The starting design was a 73-residue helical minibinder set against a PIG-L family deacetylase from the Asgard group, whose sequence here may represent a single domain.

Target sequence: MSQKKNKPLTIVSVFAHPDDEAGVIGTMANHSDRGDSVHGIFLTKGENASSLCCTPEEIIEIRTNHARKIEKILDVEYRLLDLPDSGVFPSVENAKKLAAVFKELKPDIIITWTQAISLGVGHPDHRYTHSITLDAISYARYKNPEDEFSPHREPVGLYTNYFLNDTNNHQPFFIDVSNQFDKIMAVLDVYLEAYGNWPVKKFVQNQLQQFGRMAGVKYAEAFNKLLWRTAQTYLY

Starting design: GDVLQDYLDEIVDRLGPFLGDHLPALLDFFRRQGPDATEADVLADPSLTDDQKDLARAMLPGFEDYAARRAAR

This is the structural model for those sequences.
């Protein structure tokens, strides 16, 4: 029998480093504003950021403070795990650690790093985050005596962030984020506290506008859709 | 190192995906103008679209910051 209409969803993003979620912030804000439970998981603390001239310990404190501010702006929960920055790799152990988080949270929708490749080979942590996330979805379906959580066997929708001109993109799935522009810019301002005159706000604004033009709205974010949580009855 | 090339490389590596089709025009502009490009140079360039002028202007302050970080080492 069907569930109650309008049951809140649990949305979980999985990225490698704090600020990787820049292209999905508006979508996270949309879900939070609707009353969904939204969680941002980062596999690392981003402690090896080469553009910051601080020790890893100082960078961890900076990134932790960023997370606390962003949680308040978006009304979401952030969790920075302890895989080493520039040392993320696919293993049964790492996938089972993330699987325990999925069993705890029971996500309906997961967003993670795209597998697509633009110019250059990209950061290995990003590719391995994608791999670990897929493995964790599978491991979350089974009991593990090393964790206390029951299996998560409900259907999961899976999306990745999307960048124009990547070689392995699917057809883009657009999300209207026109009402979230101020929150998107506010989150980027938090990250910019450590970077000064880095041009990320204008670059993100431009991408939001490009996707907005493609989608017939002012600002949009784009996704690759890899797994369907539910079927639709009609084309619209 | 070369401040121009180092900054442009970091932009490509970290923010390039957000630029999409604008990236070649921005790189060409800065290679022609150098790290001392001004807002007036951007606004006067007939090869840049309005969007590309906005993006190039946003990059201008970063050259000074990047040069300062390198000098502090």
């Amino acid at each position: 029998m069907s569930q109650k209409k309008n049951k809140p969803l649990t949305i979980v993003s999985v990225f490698a480093h704090p600020d990787d979620e820049a292209g999905v912030i508006g979508t996270m804000a949309n879900h939070s504003d609707r009353g969904d439970s939204v969680h941002g998981i980062f596999l690392t603390k981003g402690e090896n950021a080469s553009s910051l001239c601080c020790t890893p310990e100082e960078i961890i404190e900076i990134r932790t403070n960023h997370a606390r501010k962003i949680e308040k702006i978006l009304d979401v929960e952030y969790r920075l795990l302890d895989l080493p920055d520039s040392g993320v790799f696919p293993s049964v152990e790492n996938a089972k650690k993330l699987a325990a988080v999925f069993k705890e949270l029971k996500p309906d929708i997961i967003i993670t790093w795209t597998q697509a490749i633009s110019l250059g080979v990209g950061h290995p942590d990003h590719r391995y985050t994608h791999s670990i996330t897929l493995d964790a979805i599978s491991y979350a379906r089974y009991k593990n005596p090393e964790d206390e959580f029951s299996p998560h066997r409900e259907p999961v929708g899976l999306y990745t962030n999307y960048f124009l001109n990547d070689t392995n993109n699917h057809q883009p799935f657009f999300i209207d984020v026109s009402n979230q522009f101020d929150k998107i810019m506010a989150v980027l301002d938090v990250y910019l506290e450590a970077y000064g005159n880095w041009p990320v706000k204008k670059f993100v604004q431009n991408q939001l506008q490009q996707f907005g033009r493609m989608a017939g709205v002012k600002y949009a974010e784009a996704f690759n859709k890899l797994l369907w949580r539910t079927a639709q009855t009609y084309l619209y | 190192g070369d401040v121009l090339q180092d900054y442009l490389d970091e932009i490509v590596d970290r923010l390039g995906p957000f630029l999409g089709d604008h990236l070649p025009a921005l790189l060409d502009f800065f290679r022609r103008q150098g790290p001392d490009a001004t807002e007036a140079d951007v606004l006067a360039d007939p090869s840049l679209t309005d969007d590309q002028k906005d993006l190039a202007r946003a990059m201008l302050p970063g050259f000074e910051d990047y040069a300062a970080r390198r000098a502090a080492r």

The binder sat mainly on its first and fourth helices. In helix 1, Y7, E10, I11, R14 and L15 gathered around the target's W198, while I11, L15, F18 and L19 met the target's F203. Helix 4 ran from a salt bridge between its D51 and the target's R213, past F203, to hydrogen bonds between its D65 and the target's N197. All structures and effects described here came from prediction rather than measurement, and real binding may differ. Each trial mutated the running best, initially the starting design, and was compared with it.

In the first trial, M59Q was predicted to impair binding severely. The methionine in helix 4 had rested against the target's F203, whereas the glutamine variant could not be placed on the target with confidence. No new contacts could therefore be read, although a polar amide would plausibly be a poor substitute for a hydrophobic side chain beside an aromatic ring.

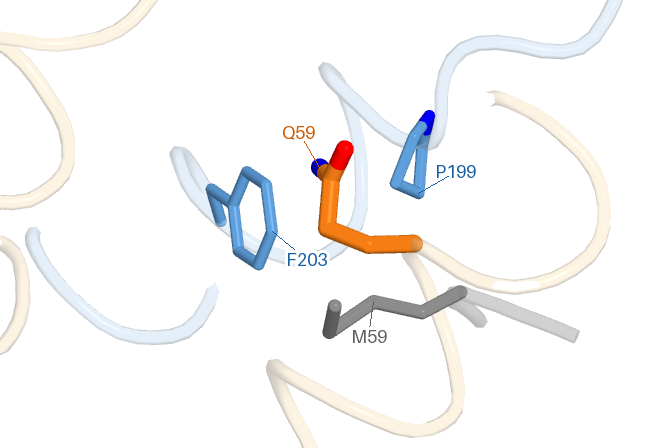
M59Q near the target's P199 and F203, with the old side chain in gray, the new one in orange and target residues in blue. In every panel, a dashed line is a polar contact in that particular model; a bond that most other predictions lack is treated as absent in the text.

The sequence containing L15V was modelled as binding more loosely. In helix 1, leucine had touched the target's W198, P199, V200 and F203, and the shorter valine kept all but P199. A new hydrogen bond from the backbone of binder G20 to the target's N165 evidently did not compensate for the less complete packing.

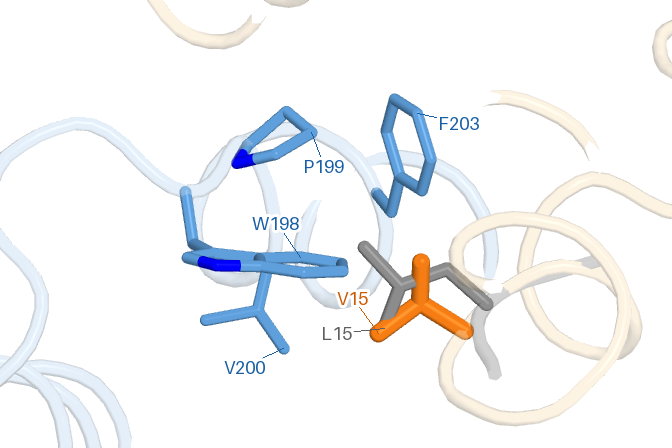
L15V with the target's W198, P199, V200 and F203.

The P61H variant was computed to be a roughly equivalent binder. The proline in helix 4 had lain against the target's N197, which the histidine only grazed, suggesting that this contact contributed little. The mutation was not kept.

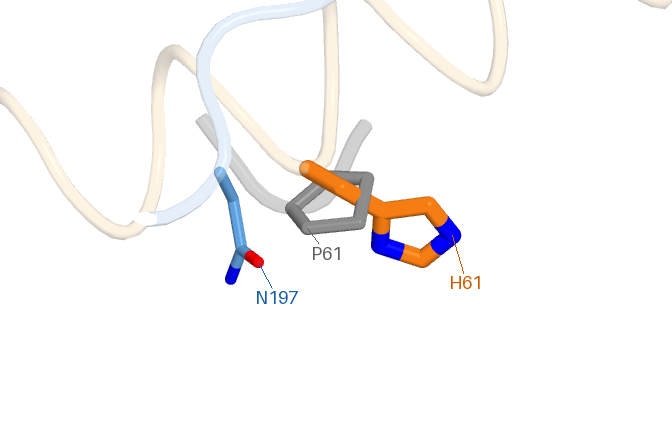
P61H beside the target's N197.

Introducing D65P gave looser predicted binding. The aspartate in helix 4 had packed against the target's N197 and hydrogen bonded to both its side chain and its backbone, while proline made no lasting contact. The loss of this polar anchor was a likely cause, though proline may also have disturbed the helix.

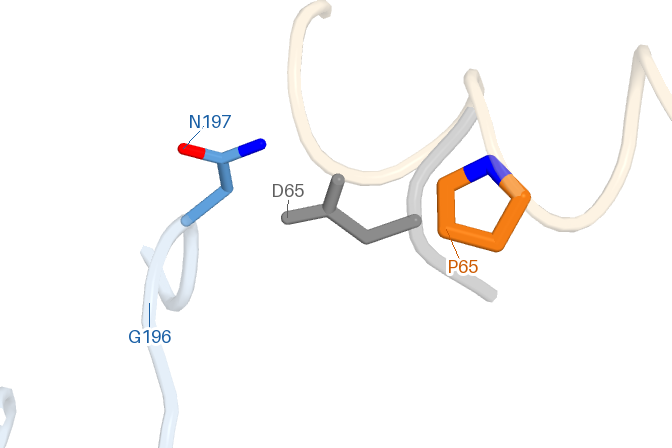
D65P with the target's G196 and N197.

With A58E, the complex was expected to form less readily. The alanine in helix 4 had sat against the target's K202. Glutamate kept that contact and reached P199, but formed no salt bridge with the lysine. Elsewhere, binder R14 gained a hydrogen bond to the target's S51, and the bridge from binder D51 to the target's R213 was lost. The larger side chain may have nudged helix 4 out of position.

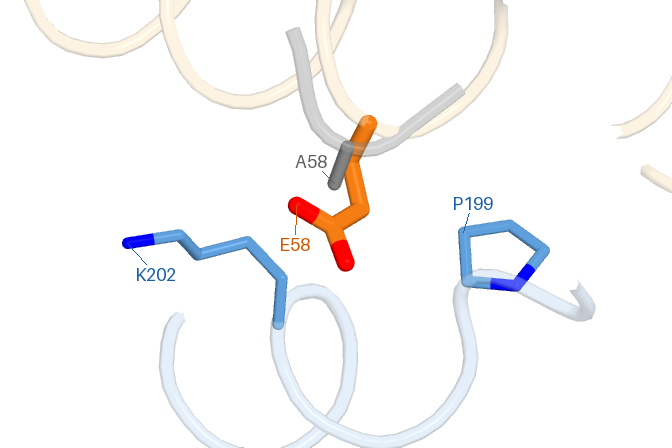
A58E with the target's P199 and K202.

In the next trial, V12A registered as a computed improvement and became the running best. The valine in helix 1 had made no stable target contact, and alanine merely brushed the target's L119. The larger changes were distant: binder R69 packed against the target's Y195 and hydrogen bonded to its backbone, binder R73 bonded to the backbone of the target's S50, and binder H22 lost its bond to the target's N206. Any benefit was probably indirect, perhaps through a small change in how the helices settled.

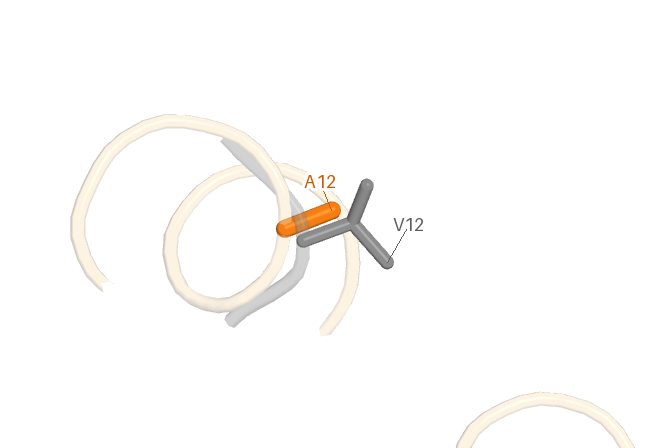
V12A, with no target residue near enough to be drawn.

H22F left predicted binding essentially unchanged and was not retained. The histidine in helix 2 now only skimmed the target's N206, while phenylalanine lay against both N206 and Q210. The backbone of binder P17 gained hydrogen bonds to the target's L164 and N165, and that of F18 to N206, but binder D21 lost its bond to N165. Covering this polar surface with a hydrophobic ring apparently brought no net advantage.

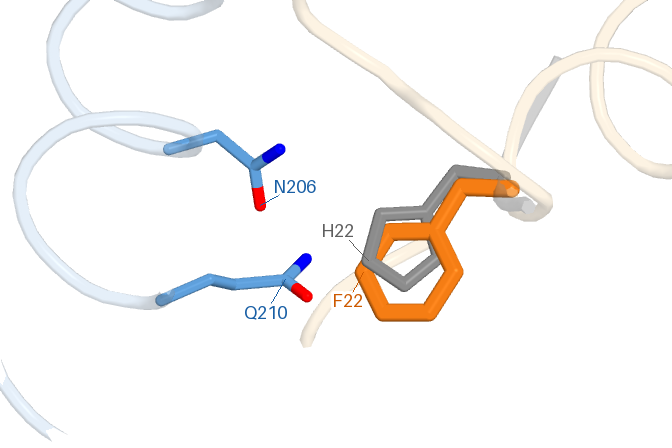
H22F with the target's N206 and Q210.

The sequence containing P17M was predicted to bind more tightly, and it became the running best. Both residues packed against the target's F163. Binder H22 regained its bond to the target's N206, while binder F18 lost contact with Q207. These contacts did not clearly explain the gain. One possibility was that removing proline, which is rigid and lacks an amide hydrogen, let the end of helix 1 settle more comfortably.

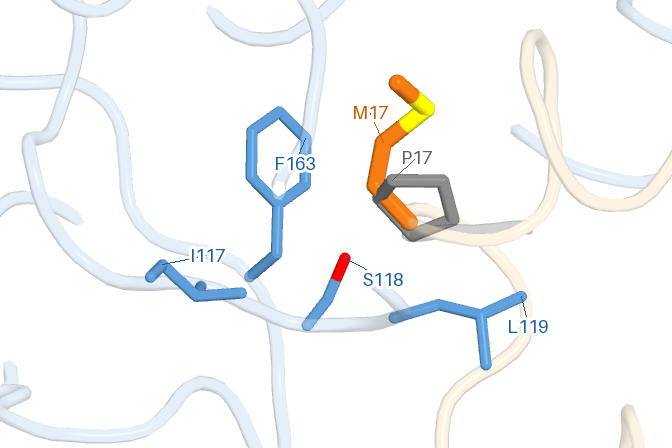
P17M with the target's I117, S118, L119 and F163.

The D51E variant was modelled as an equivalent binder and was set aside. Glutamate preserved the salt bridge from helix 4 to the target's R213, although binder H22 lost its bond to N206. The long, flexible arginine seemed able to accommodate either acid.

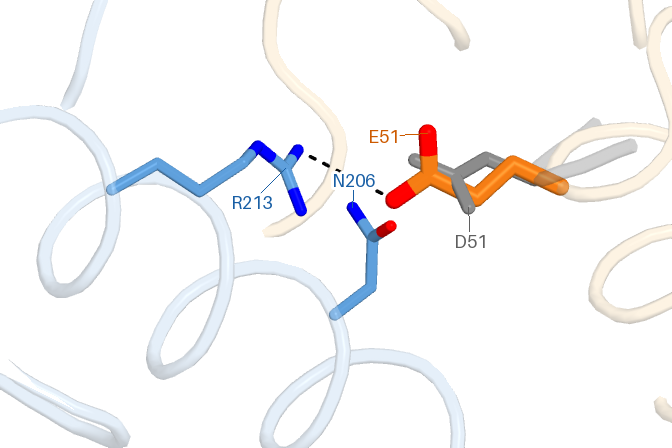
D51E with the target's N206 and R213.

Introducing G62F led to much looser predicted binding. The glycine in helix 4 had scarcely touched the target's N197, whereas phenylalanine pressed against N197, W198 and P199. At the same time, binder P61 lost contact with N197 and binder D65 lost its bond to that residue's backbone. The ring probably acted as a wedge, adding contacts of its own while displacing its neighbours.

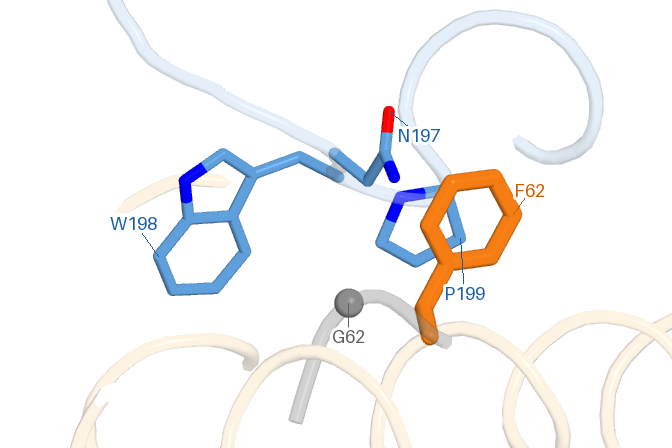
G62F with the target's N197, W198 and P199.

With A58F+G62N, the complex was expected to form far less readily. Phenylalanine at 58 added the target's P199 to the existing K202 contact, and asparagine at 62 also met P199 and hydrogen bonded to the backbone of N197. The same P61 and D65 contacts disappeared as with G62F, along with the bond from binder H22 to the target's N206. Neither mutation could be blamed alone, but the result agreed with the earlier signs that this face of helix 4 had little spare room.

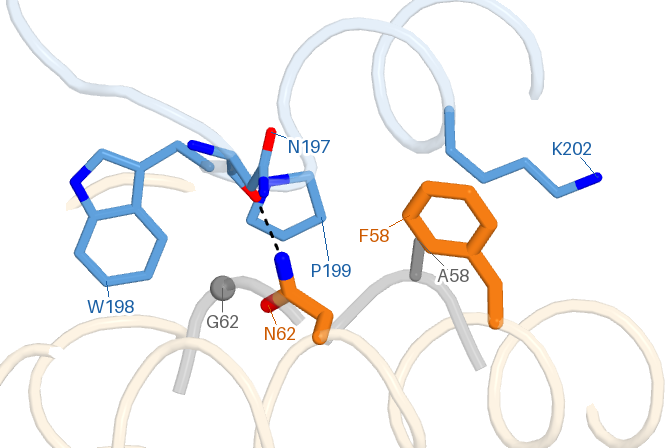
A58F+G62N with the target's N197, W198, P199 and K202.

The pair L19T+L60I emerged as a computed improvement, and both mutations entered the running best. At the end of helix 1, threonine kept leucine's contact with the target's F203, and its backbone hydrogen bonded to N165 and Q210. Position 60 in helix 4 made no persistent target contact with either residue. Binder F18 recovered the target's Q207, binder L26 reached F203, and the backbone of binder G20 bonded to N165, while binder D21 and H22 lost their bonds to N165 and N206, respectively. The turn after helix 1 appeared to have been reseated, although the contributions of the two mutations could not be separated.

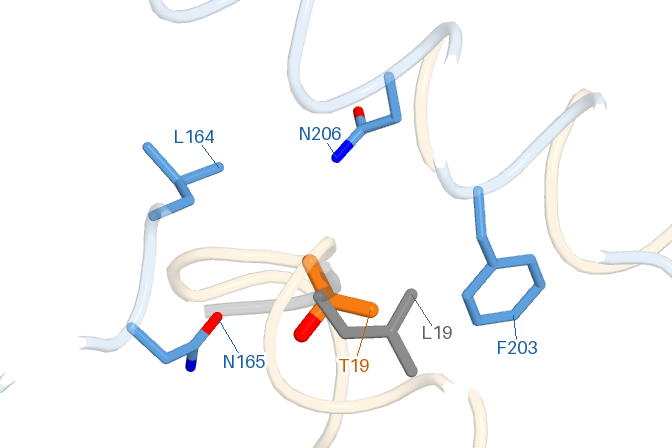
L19T with the target's L164, N165, F203 and N206.

F18Y+G20A made no appreciable difference to predicted binding and was not kept. Tyrosine retained phenylalanine's packing against the target's F163, V204, F203 and Q207, but not the backbone bond to N206 that position 18 had by then acquired. In the adjoining loop, alanine touched the target's N165 in place of glycine's backbone bond. Binder T19 lost its backbone bond to Q210 and gained a bond to N206, while binder D21 bonded to Q210 and L23 met the target's L119. The aromatic fit thus survived, and the polar exchanges may have balanced out.

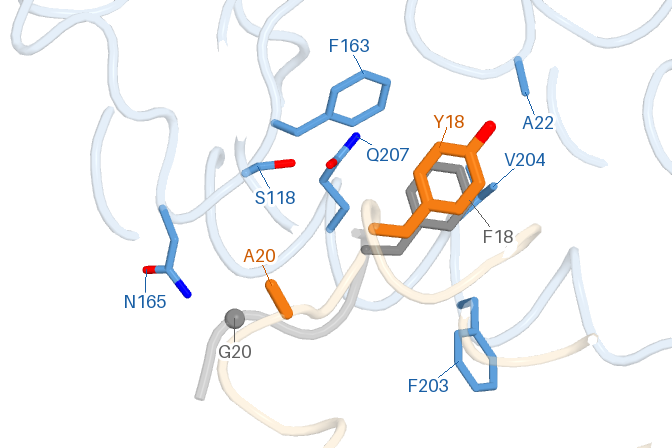
F18Y+G20A with the target's A22, S118, F163, N165, F203, V204 and Q207.

The sequence containing L15Y+G20N was modelled as binding more loosely. Tyrosine, like valine before it, kept the target's W198, V200 and F203 but lost P199. Asparagine exchanged glycine's bond to N165 for bonds to the target's D166 and the backbone of L164. Binder F18 gained contact with the target's A22 and G23, but binder R14 left W198 and approached the like-charged R63 of the target. The T19 bond to Q210 and the D51 bridge to R213 also broke. A poor fit at position 15 was plausible, though G20N may have shared responsibility.

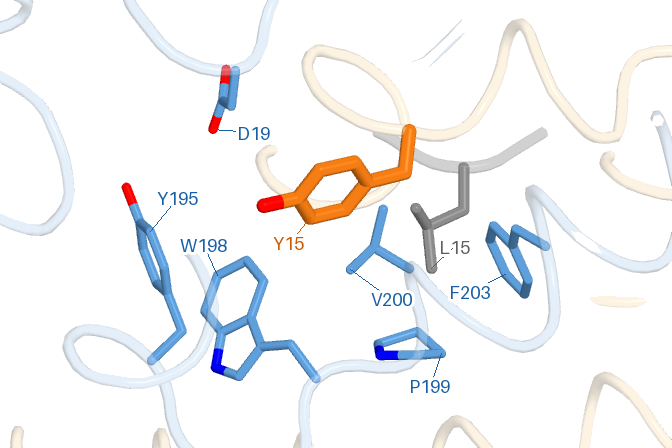
L15Y with the target's D19, Y195, W198, P199, V200 and F203.

The F18R variant was computed to be a severely impaired binder. Phenylalanine had nestled among the target's F163, F203, V204 and Q207, whereas arginine held no consistent contact. The binder shifted on the target, and its G20 lost the backbone bond to N165. Given that tyrosine had been tolerated alongside G20A, this largely hydrophobic pocket seemed to suit an aromatic ring and exclude a charged group.

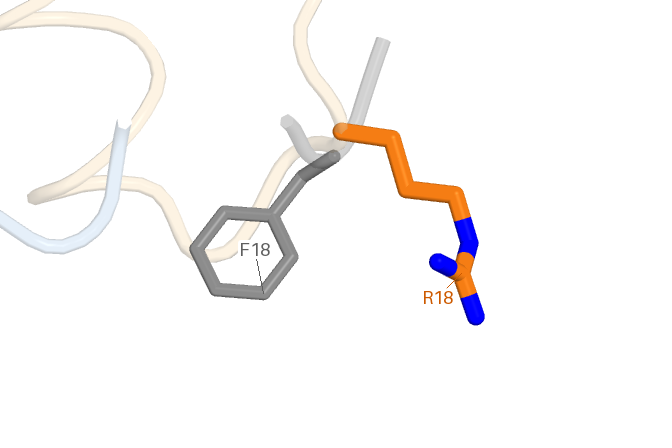
F18R, with the old binder superimposed on the new pose and no target residue near enough to be drawn.

Introducing M17R left predicted binding steady, and methionine was retained. It had packed against the target's F163, with backbone hydrogen bonds to L164 and N165. Arginine lacked those bonds but kept F163, touched S118, bonded to the backbone of A116 and formed a salt bridge with D166. Position 17 therefore appeared to accept a long, flexible side chain, whether charged or not.

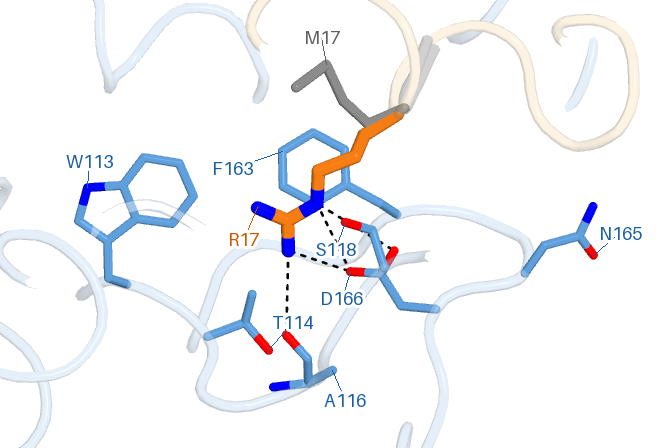
M17R with the target's W113, T114, A116, S118, F163, N165 and D166.

With L15V, now applied to the updated running best, the complex was expected to form less readily. Valine again preserved the contacts with the target's W198, V200 and F203 and lost P199, this time with no changes elsewhere. The repetition strengthened the inference that leucine's reach and shape mattered here.

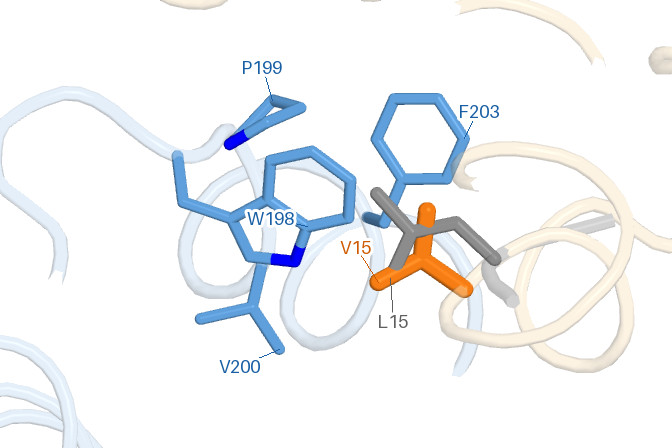
L15V with the target's W198, P199, V200 and F203.

The pair G16H+L55W registered as a large computed setback. In helix 1, glycine had lightly touched the target's L119 and N165, and histidine packed against L119. In helix 4, tryptophan kept leucine's contacts with the target's F203 and N206 but lost K202. Binder T19 also lost its backbone bond to Q210, and L26 left F203. Added bulk at either position could have disrupted the fit, and the trial did not distinguish between them.

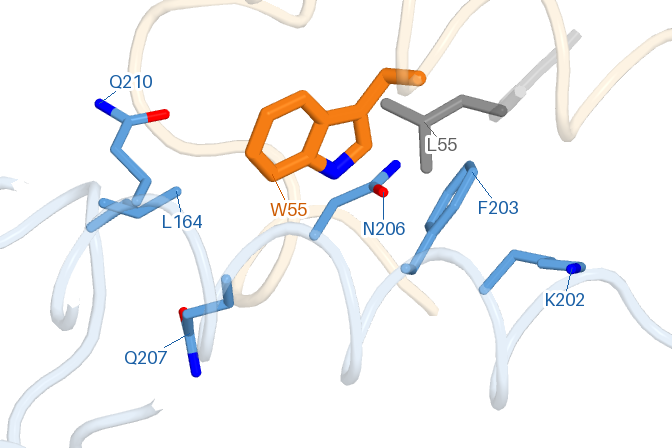
L55W with the target's L164, K202, F203, N206, Q207 and Q210.

The best design overall carried V12A+P17M+L19T+L60I. It was predicted to bind far better than the starting design, and its interface was modelled with confidence.

Final design: GDVLQDYLDEIADRLGMFTGDHLPALLDFFRRQGPDATEADVLADPSLTDDQKDLARAMIPGFEDYAARRAAR

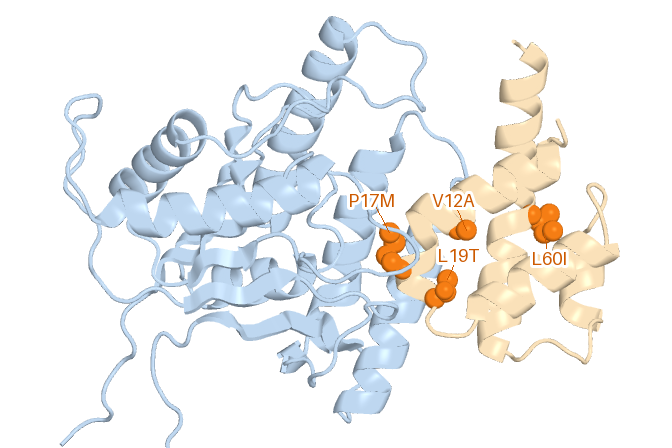
The final complex, with the target in pale blue, the binder in pale orange and side chains that differ from the start as orange spheres.

Taken together, the predictions favored a binder that closely covered the target's hydrophobic patch of W198, P199, V200 and F203, together with the neighbouring F163. On the binder, this meant leucine at 15, an aromatic ring at 18 and methionine at 59, supported by I11, L26 and L55, with Y7, E10 and R14 flanking the target's W198. At the margins, the predictions favored aspartate at binder position 65 for the target's N197, and accepted either acid at 51 for R213. They also favored methionine or arginine over proline at 17, alanine at 12 and, as a pair, T19 and I60, with the backbone from 17 to 20 hydrogen bonding to the target's L164, N165, N206 and Q210. They disfavored arginine at 18, glutamine at 59, proline at 65, and valine or probably tyrosine at 15. Binder positions 58 and 62 were best left small, and enlarging 16 and 55 together was to be avoided, since extra contacts from larger side chains there came with the loss of established ones.